Side-chain changes in a nanobody against a DUF1659 protein

The target is a DUF1659 domain-containing protein from Selenomonas: MRVNQTTNLRIACVTGYDYDKEVCRNINLKVNPDASDEDLLFAANTIAGLQAFPVHSIDRYDNCDLTE

The starting nanobody, numbered sequentially along its chain, is: QVQLVESGGGLVQPGGSLRLSCVASGFTDSPYIVHYMGWFRQAPGKEREGLSRILLYFDARTSYSDSVKGRFTISRDNAKNTVYLQMNSLKPEDTAVYYCARSRRARLSPEYWNYWGQGTQVTVSS

The predicted pose of the binder on its target:
């Protein structure tokens, strides 16, 4: 049984380059686990437009514990 | 549908110049997310080689392979959804099919590139 569900939205922002590889800093948000992917993408794109750095990726991380 | 179309290839004498163009269509770009376009080439019997790439938005950051640095120049015109490769001081060794490609990664290794054009032949010969 899954318990203690948490969801994080990560927006990776490009702050520089190491030769030909992007160097990123993340904006991490703990979000409602029931939020849809569509709503999270809308929110992430809104945040992307409100900050100065190019966005490399937008990721959703769902975590839980397992119990009997 | 997404598409990349190369043009400007042909036959040229050693020491000559060519300008390749790549028109991108059908891509839904967010102007806040990194996108790269790049140029690759493949000679008969050889592996595909990354030549250059450019960041489509922001500061237009570029990169070049050592084999073309100083002779080739990548540039972009975002209003036309087009990138260019200006090739100067051409050598017989530059004879290849030239490909335009697109990626969310800056690295020039072909495995990081997700979208490819059909290619345009460049032949450097007397």
């Amino acid at each position: 049984m899954r318990v203690n569900q948490t969801t994080n939205l990560r927006i990776a922002c490009v702050t520089g380059y190491d030769y030909d590889k992007e160097v990123c800093r993340n904006i991490n948000l703990k979000v409602n686990p029931d939020a849809s992917d569509e709503d999270l993408l809308f929110a992430a794109n809104t945040i992307a437009g409100l900050q100065a750095f190019p966005v490399h990726s937008i990721d959703r991380y769902d975590n839980c514990d397992l119990t009997e | 549908q997404v598409q990349l179309v190369e043009s400007g290839g042909g036959l040229v004498q050693p020491g000559g110049s060519l300008r390749l163009s790549c028109v991108a269509s059908g891509f839904t770009d967010s102007p806040y997310i990194v996108h790269y376009m790049g140029w690759f080439r493949q000679a008969p019997g050889k592996e595909r080689e990354g030549l250059s790439r450019i960041l489509l938005y922001f500061d237009a950051r570029t990169s070049y392979s050592d084999s073309v640095k100083g002779r080739f120049t990548i540039s972009r015109d975002n209003a036309k959804n087009t990138v260019y490769l200006q090739m100067n001081s051409l050598k017989p060794e530059d004879t290849a099919v030239y490909y335009c490609a697109r990626s969310r990664r800056a690295r020039l290794s072909p495995e990081y590139w997700n979208y490819w054009g059909q290619g345009t032949q460049v032949t450097v010969s007397s």

All structures and binding outcomes here are predicted by computation, and none is measured.

1. Q: Should we expect Ser109→Arg, in the binder's CDR3, to boost binding? A: No, expect little change. Neither version can be placed reliably on the target, so contacts cannot tell us what the added positive charge does. The starting design remains the incumbent, our best so far.

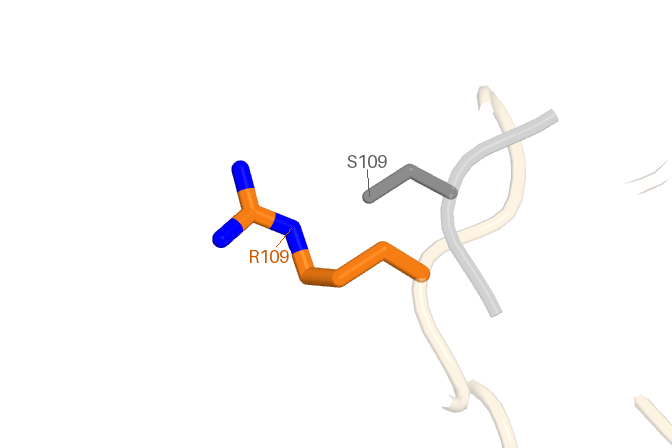
Ser109→Arg, with the old side chain gray and the new one orange; target residues, blue in close-ups, are too distant to appear here. These views use one predicted model apiece and draw its polar contacts as dashes; the text follows the consensus of the predictions, so the two can differ.

2. Q: Which way does Tyr36→Ala, in CDR1, shift predicted affinity? A: Downward; affinity is expected to drop. A large aromatic side chain shrinks to a methyl group, but the binding geometry is uncertain before and after, so we cannot blame a particular contact. Tyr36 stays.

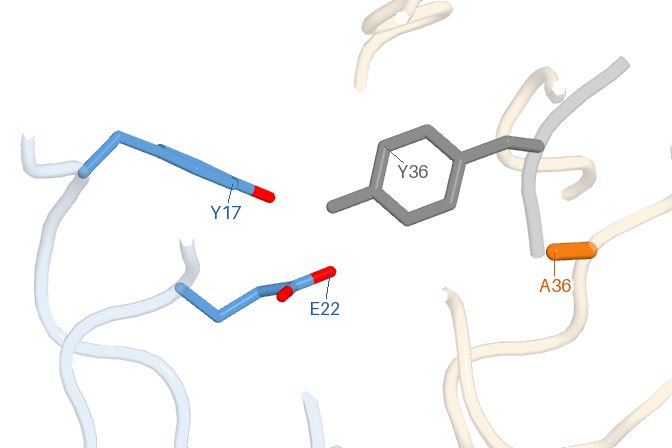
Tyr36→Ala, with target Tyr17 and Glu22.

3. Q: What is your verdict on Ser30→Asn, in CDR1: a help, a hindrance, or neither? A: A predicted help. The binder now takes up a credible position, with Asn30 hydrogen-bonding to Asn45 in a target helix. The longer amide may reach a partner that serine cannot. This variant becomes the incumbent.

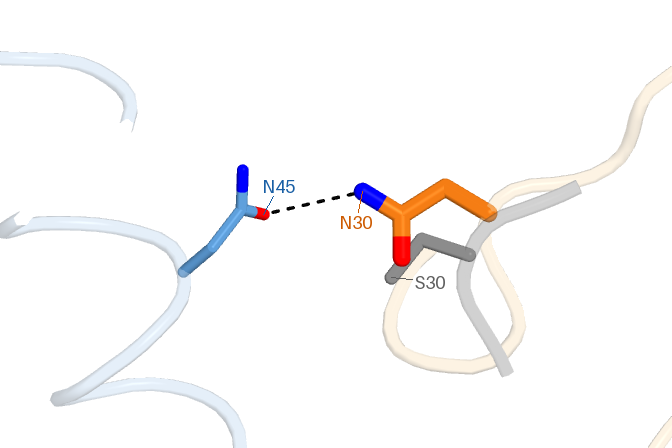
Ser30→Asn, with target Asn45.

4. Q: Should we expect Tyr36→His to strengthen binding? A: No, expect a steep decline. In the incumbent, binder Tyr36 lies against the target's strand residues Tyr17 and Glu22 and hydrogen-bonds to both. With histidine, the binder's placement becomes uncertain. Although also aromatic and polar, histidine is shorter and probably cannot reproduce that arrangement.

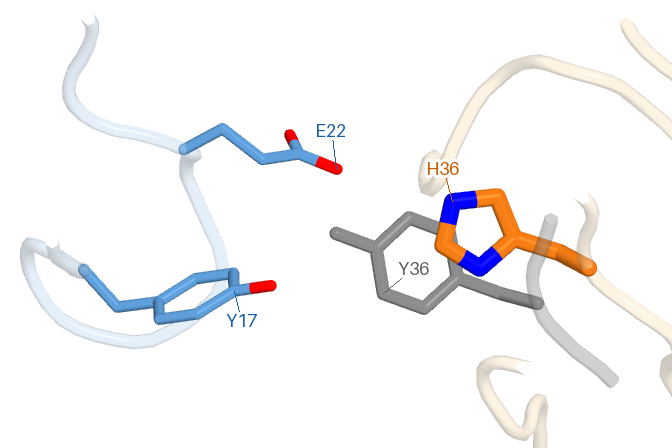
Tyr36→His, with target Tyr17 and Glu22.

5. Q: In which direction should Tyr32→Gln, in CDR1, move modelled affinity? A: Downward; a drop is predicted. Both residues touch the target helix at Ala48 and Gly49 and pair, backbone to backbone, with target Val55. Glutamine adds a hydrogen bond to the target's Gly49 backbone, but binder Arg107 stops resting against target Asp20 and Lys21. A broad ring may seat the binder better over these small helix residues, so we retain Tyr32.

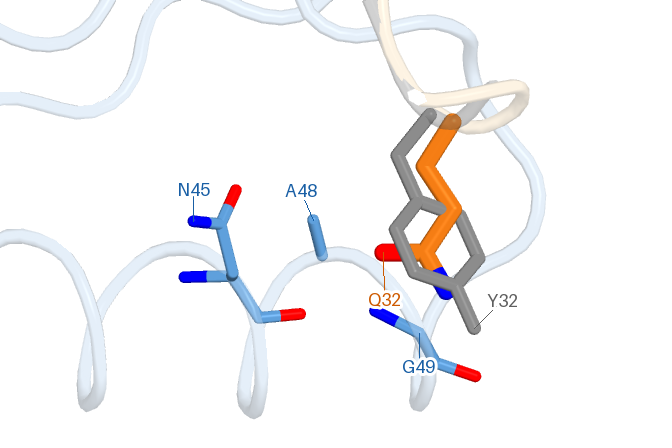
Tyr32→Gln, with target Asn45, Ala48 and Gly49.

6. Q: Is Phe58→Val, in CDR2, a help, a hindrance, or neither? A: A hindrance, by prediction. Either side chain meets Pro54 in a target loop. Aromatic rings stack well against proline, and the smaller, branched valine presumably covers it less fully. The incumbent keeps Phe58.

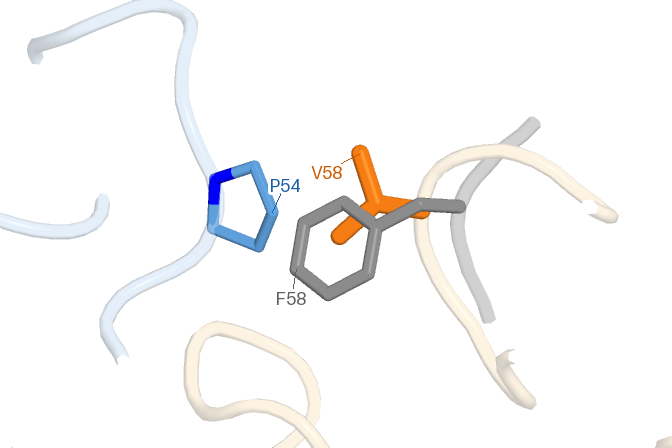
Phe58→Val, with target Pro54.

7. Q: Would you expect Tyr36→Arg to improve binding? A: No, expect a large decline. Where tyrosine supplies packing and hydrogen bonds to target Tyr17 and Glu22, arginine leaves the complex without a dependable arrangement. It could in principle pair with the glutamate, but a flexible, charged chain seems a poor substitute for the rigid ring.

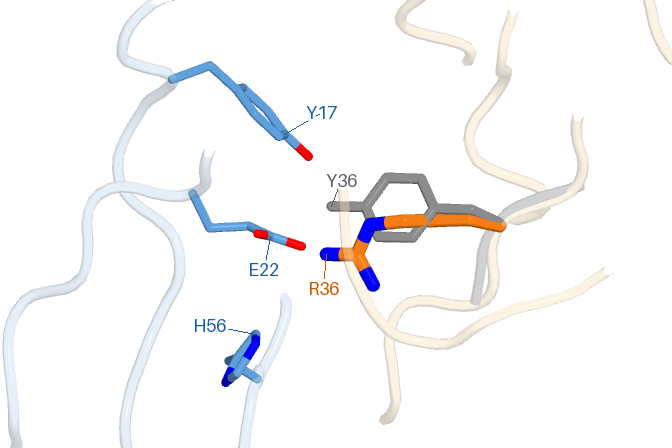
Tyr36→Arg, overlaid on the earlier design's pose, with target Tyr17, Glu22 and His56.

8. Q: Where does Arg61→Ile, in CDR2, send predicted affinity? A: In neither direction; it is expected to stay about level. Isoleucine touches target Tyr17 as arginine does, suggesting that this contact needs no charge. A hydrogen bond from the binder's Leu108 backbone to target Asp20 disappears without evident cost. The incumbent stands.

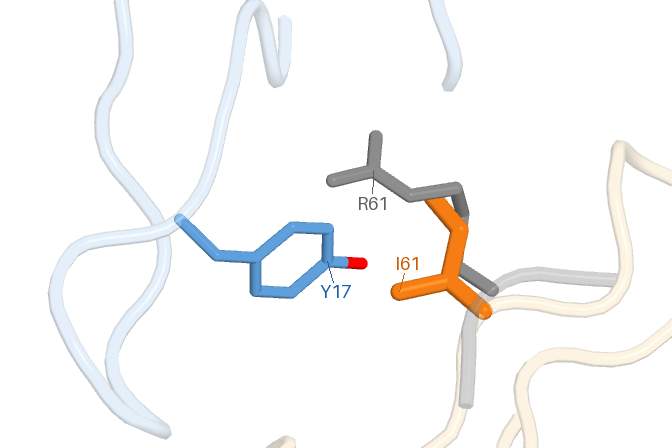
Arg61→Ile, with target Tyr17.

9. Q: How would you judge Ile33→Tyr/Arg61→Lys, in CDR1 and CDR2: help, hindrance, or neither? A: A large predicted help. Binder Ile33 reaches only target Val55, whereas Tyr33 also contacts target Ile58 and Asn45, hydrogen-bonding to the latter as binder Asn30 lets go of it. Binder Lys61 preserves the contact with target Tyr17. Nearby, binder Val34 trades target His56 for Val14 and Val55, and binder Phe58 gains target Phe53. Tyrosine's reach is a tempting explanation, but this variant alone cannot separate the mutations. Both enter the new incumbent.

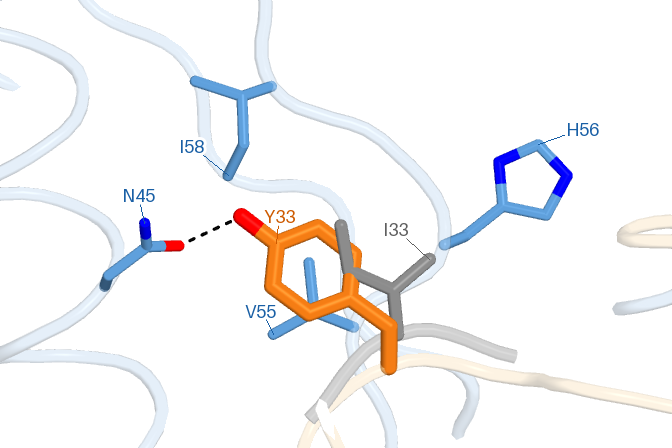
Ile33→Tyr, with target Asn45, Val55, His56 and Ile58.

10. Q: Should we expect a boost from Ala106→Pro, in CDR3? A: No, expect weaker binding. Both residues sit against target Tyr17 and Glu22, but alanine's backbone hydrogen bond to that glutamate is lost, as is binder Arg105's packing against target His56. Proline has no backbone NH to donate, which plausibly explains the decline. Ala106 stays.

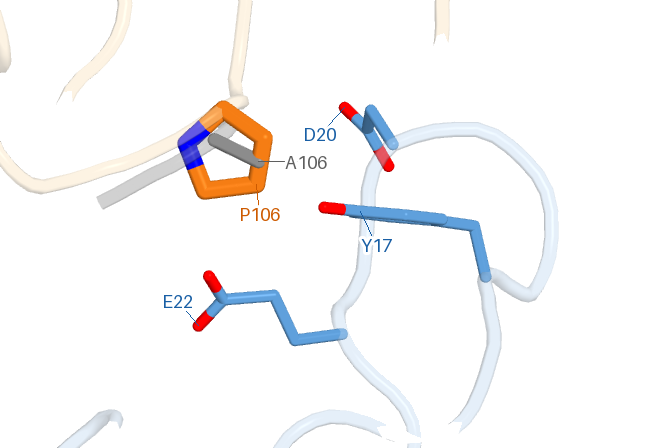
Ala106→Pro, with target Tyr17, Asp20 and Glu22.

11. Q: Which way does Lys61→Tyr move computed affinity? A: Neither way; it is predicted to be roughly unchanged. Tyrosine maintains the contact with target Tyr17 and adds a hydrogen bond to the backbone of target Tyr19. That bond may only repay the cost of displacing water. We carry on with Lys61.

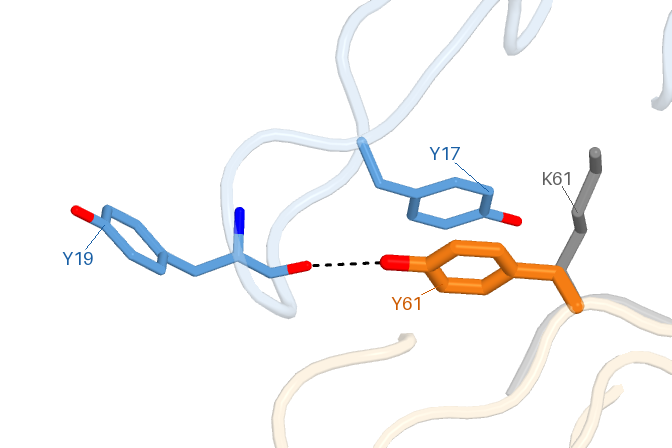
Lys61→Tyr, with target Tyr17 and Tyr19.

12. Q: Does Val34→Ala, in CDR1, count as a help, a hindrance, or neither? A: A help, the prediction says. Alanine gives up valine's packing against target Val14, Pro54 and Val55 but keeps the backbone pairing with Val55. Binder Arg104 gains a hydrogen bond to that same residue's backbone, while binder Tyr36 loses touch with target Glu22. Perhaps the smaller side chain lets the binder's loops settle more comfortably. This variant is now the incumbent.

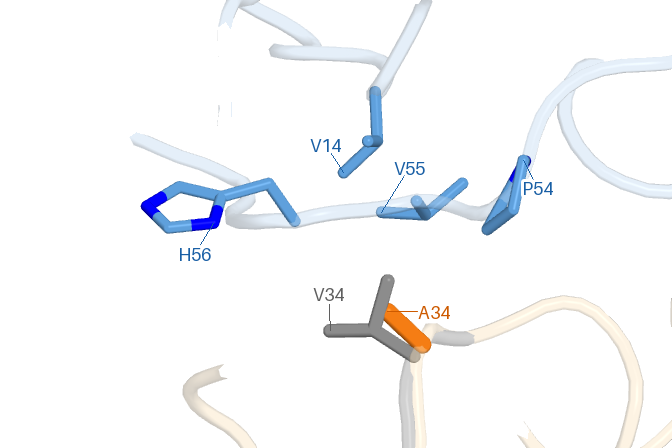
Val34→Ala, with target Val14, Pro54, Val55 and His56.

13. Q: Do you expect Tyr36→Met to tighten binding? A: No, expect a sharp decline. Methionine still lies against target Tyr17, but the hydrogen bond is gone. Binder Arg53 also parts from target Tyr17, and binder Ser63 from target Asp20. Binder Arg105 exchanges its bond to the target's His56 backbone for a salt bridge with target Glu22. Hydrophobic contact alone appears insufficient at position 36.

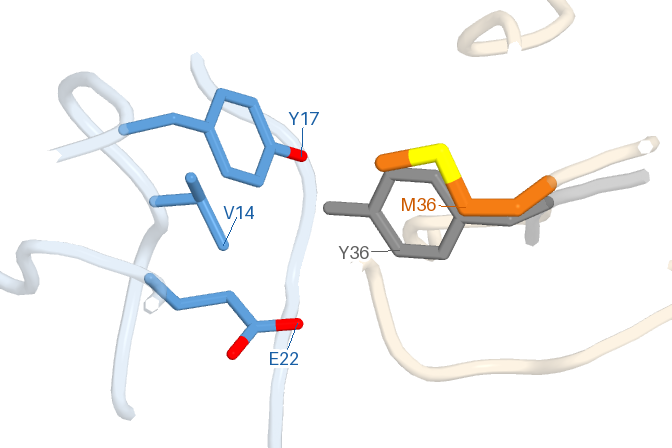
Tyr36→Met, with target Val14, Tyr17 and Glu22.

14. Q: In which direction does Tyr33→Ile shift predicted affinity? A: Downward; expect it to fall. Isoleucine holds on to target Val55 but loses Asn45 and Ile58. Binder Asn30 recovers its bond to target Asn45, yet binder Phe58 leaves target Phe53, and binder Arg104 and Arg105 lose bonds to the target backbone at Val55 and His56, respectively. Because Lys61 is unchanged, this isolates a contribution from Tyr33, probably through its bridging of the target's helix and strand. We keep the tyrosine.

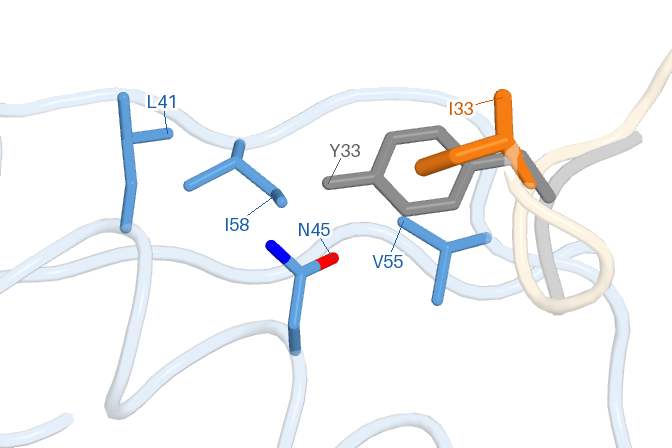
Tyr33→Ile, with target Leu41, Asn45, Val55 and Ile58.

15. Q: What is your call on Tyr36→Leu: help, hindrance, or neither? A: A severe predicted hindrance. Leucine only grazes target Tyr17 and cannot make tyrosine's hydrogen bond. Binder Ser63 loses target Asp20, and binder Arg105 its bond to the target's His56 backbone. Binder Arg107 no longer has its charge close to the likewise positive target Lys21, but any relief is apparently too small to compensate.

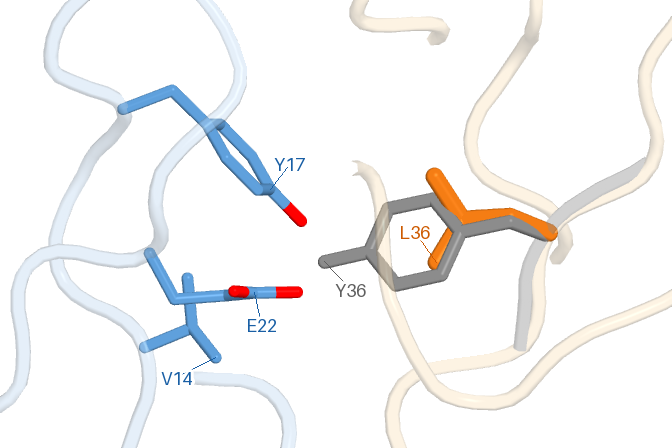
Tyr36→Leu, with target Val14, Tyr17 and Glu22.

16. Q: Should we expect Arg53→Met, in CDR2, to boost binding? A: No, expect a decline. Arginine leans on target Tyr17, whereas methionine meets target Asp20, probably a poor partner for a nonpolar chain. Binder Tyr36 regains target Glu22, but binder Arg107 loses its packing against target Lys21, and the binder's Leu108 backbone its bond to target Asp20. Arg53 stays.

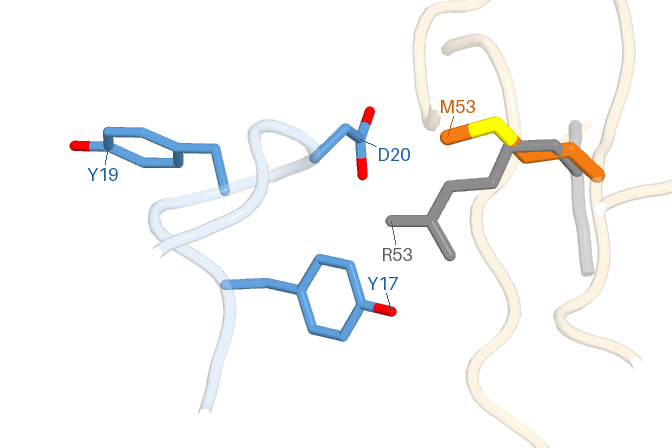
Arg53→Met, with target Tyr17, Tyr19 and Asp20.

The best design overall is variant 12, carrying Ser30→Asn/Ile33→Tyr/Val34→Ala/Arg61→Lys. Its interface is modelled with confidence, and it is predicted to bind far better than the start: QVQLVESGGGLVQPGGSLRLSCVASGFTDNPYYAHYMGWFRQAPGKEREGLSRILLYFDAKTSYSDSVKGRFTISRDNAKNTVYLQMNSLKPEDTAVYYCARSRRARLSPEYWNYWGQGTQVTVSS

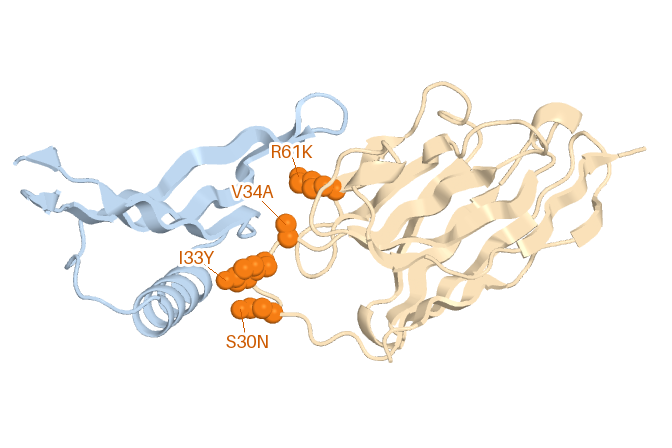
The final complex, with the target pale blue, the binder pale orange and side chains that differ from the start as orange spheres.

What, then, does this target want from a binder? The predictions favor tyrosine at binder position 36 above all, with a ring and hydroxyl to engage target Tyr17. They also favor Tyr33 spanning target Asn45, Val55 and Ile58, Tyr32 over target Ala48 and Gly49, and Phe58 against target Phe53 and Pro54. Binder Arg53 is preferred to methionine beside target Tyr17, while position 61 tolerates varied side chains. Binder Asn30 helps early, although its hydrogen bond is absent from the final complex.

Where the binder's own backbone makes the bond at positions 34 and 106, to target Val55 and Glu22 respectively, the predictions favor alanine. The rest of the modelled CDR3 grip comes from Arg104 and Arg105 bonding to the target backbone around His56, and from the Arg107 and Leu108 backbones bonding to target Asp20. The predictions argue against replacing the four aromatics, putting the bulkier valine at 34 or proline at 106, and assuming that an extra contact must make a better design.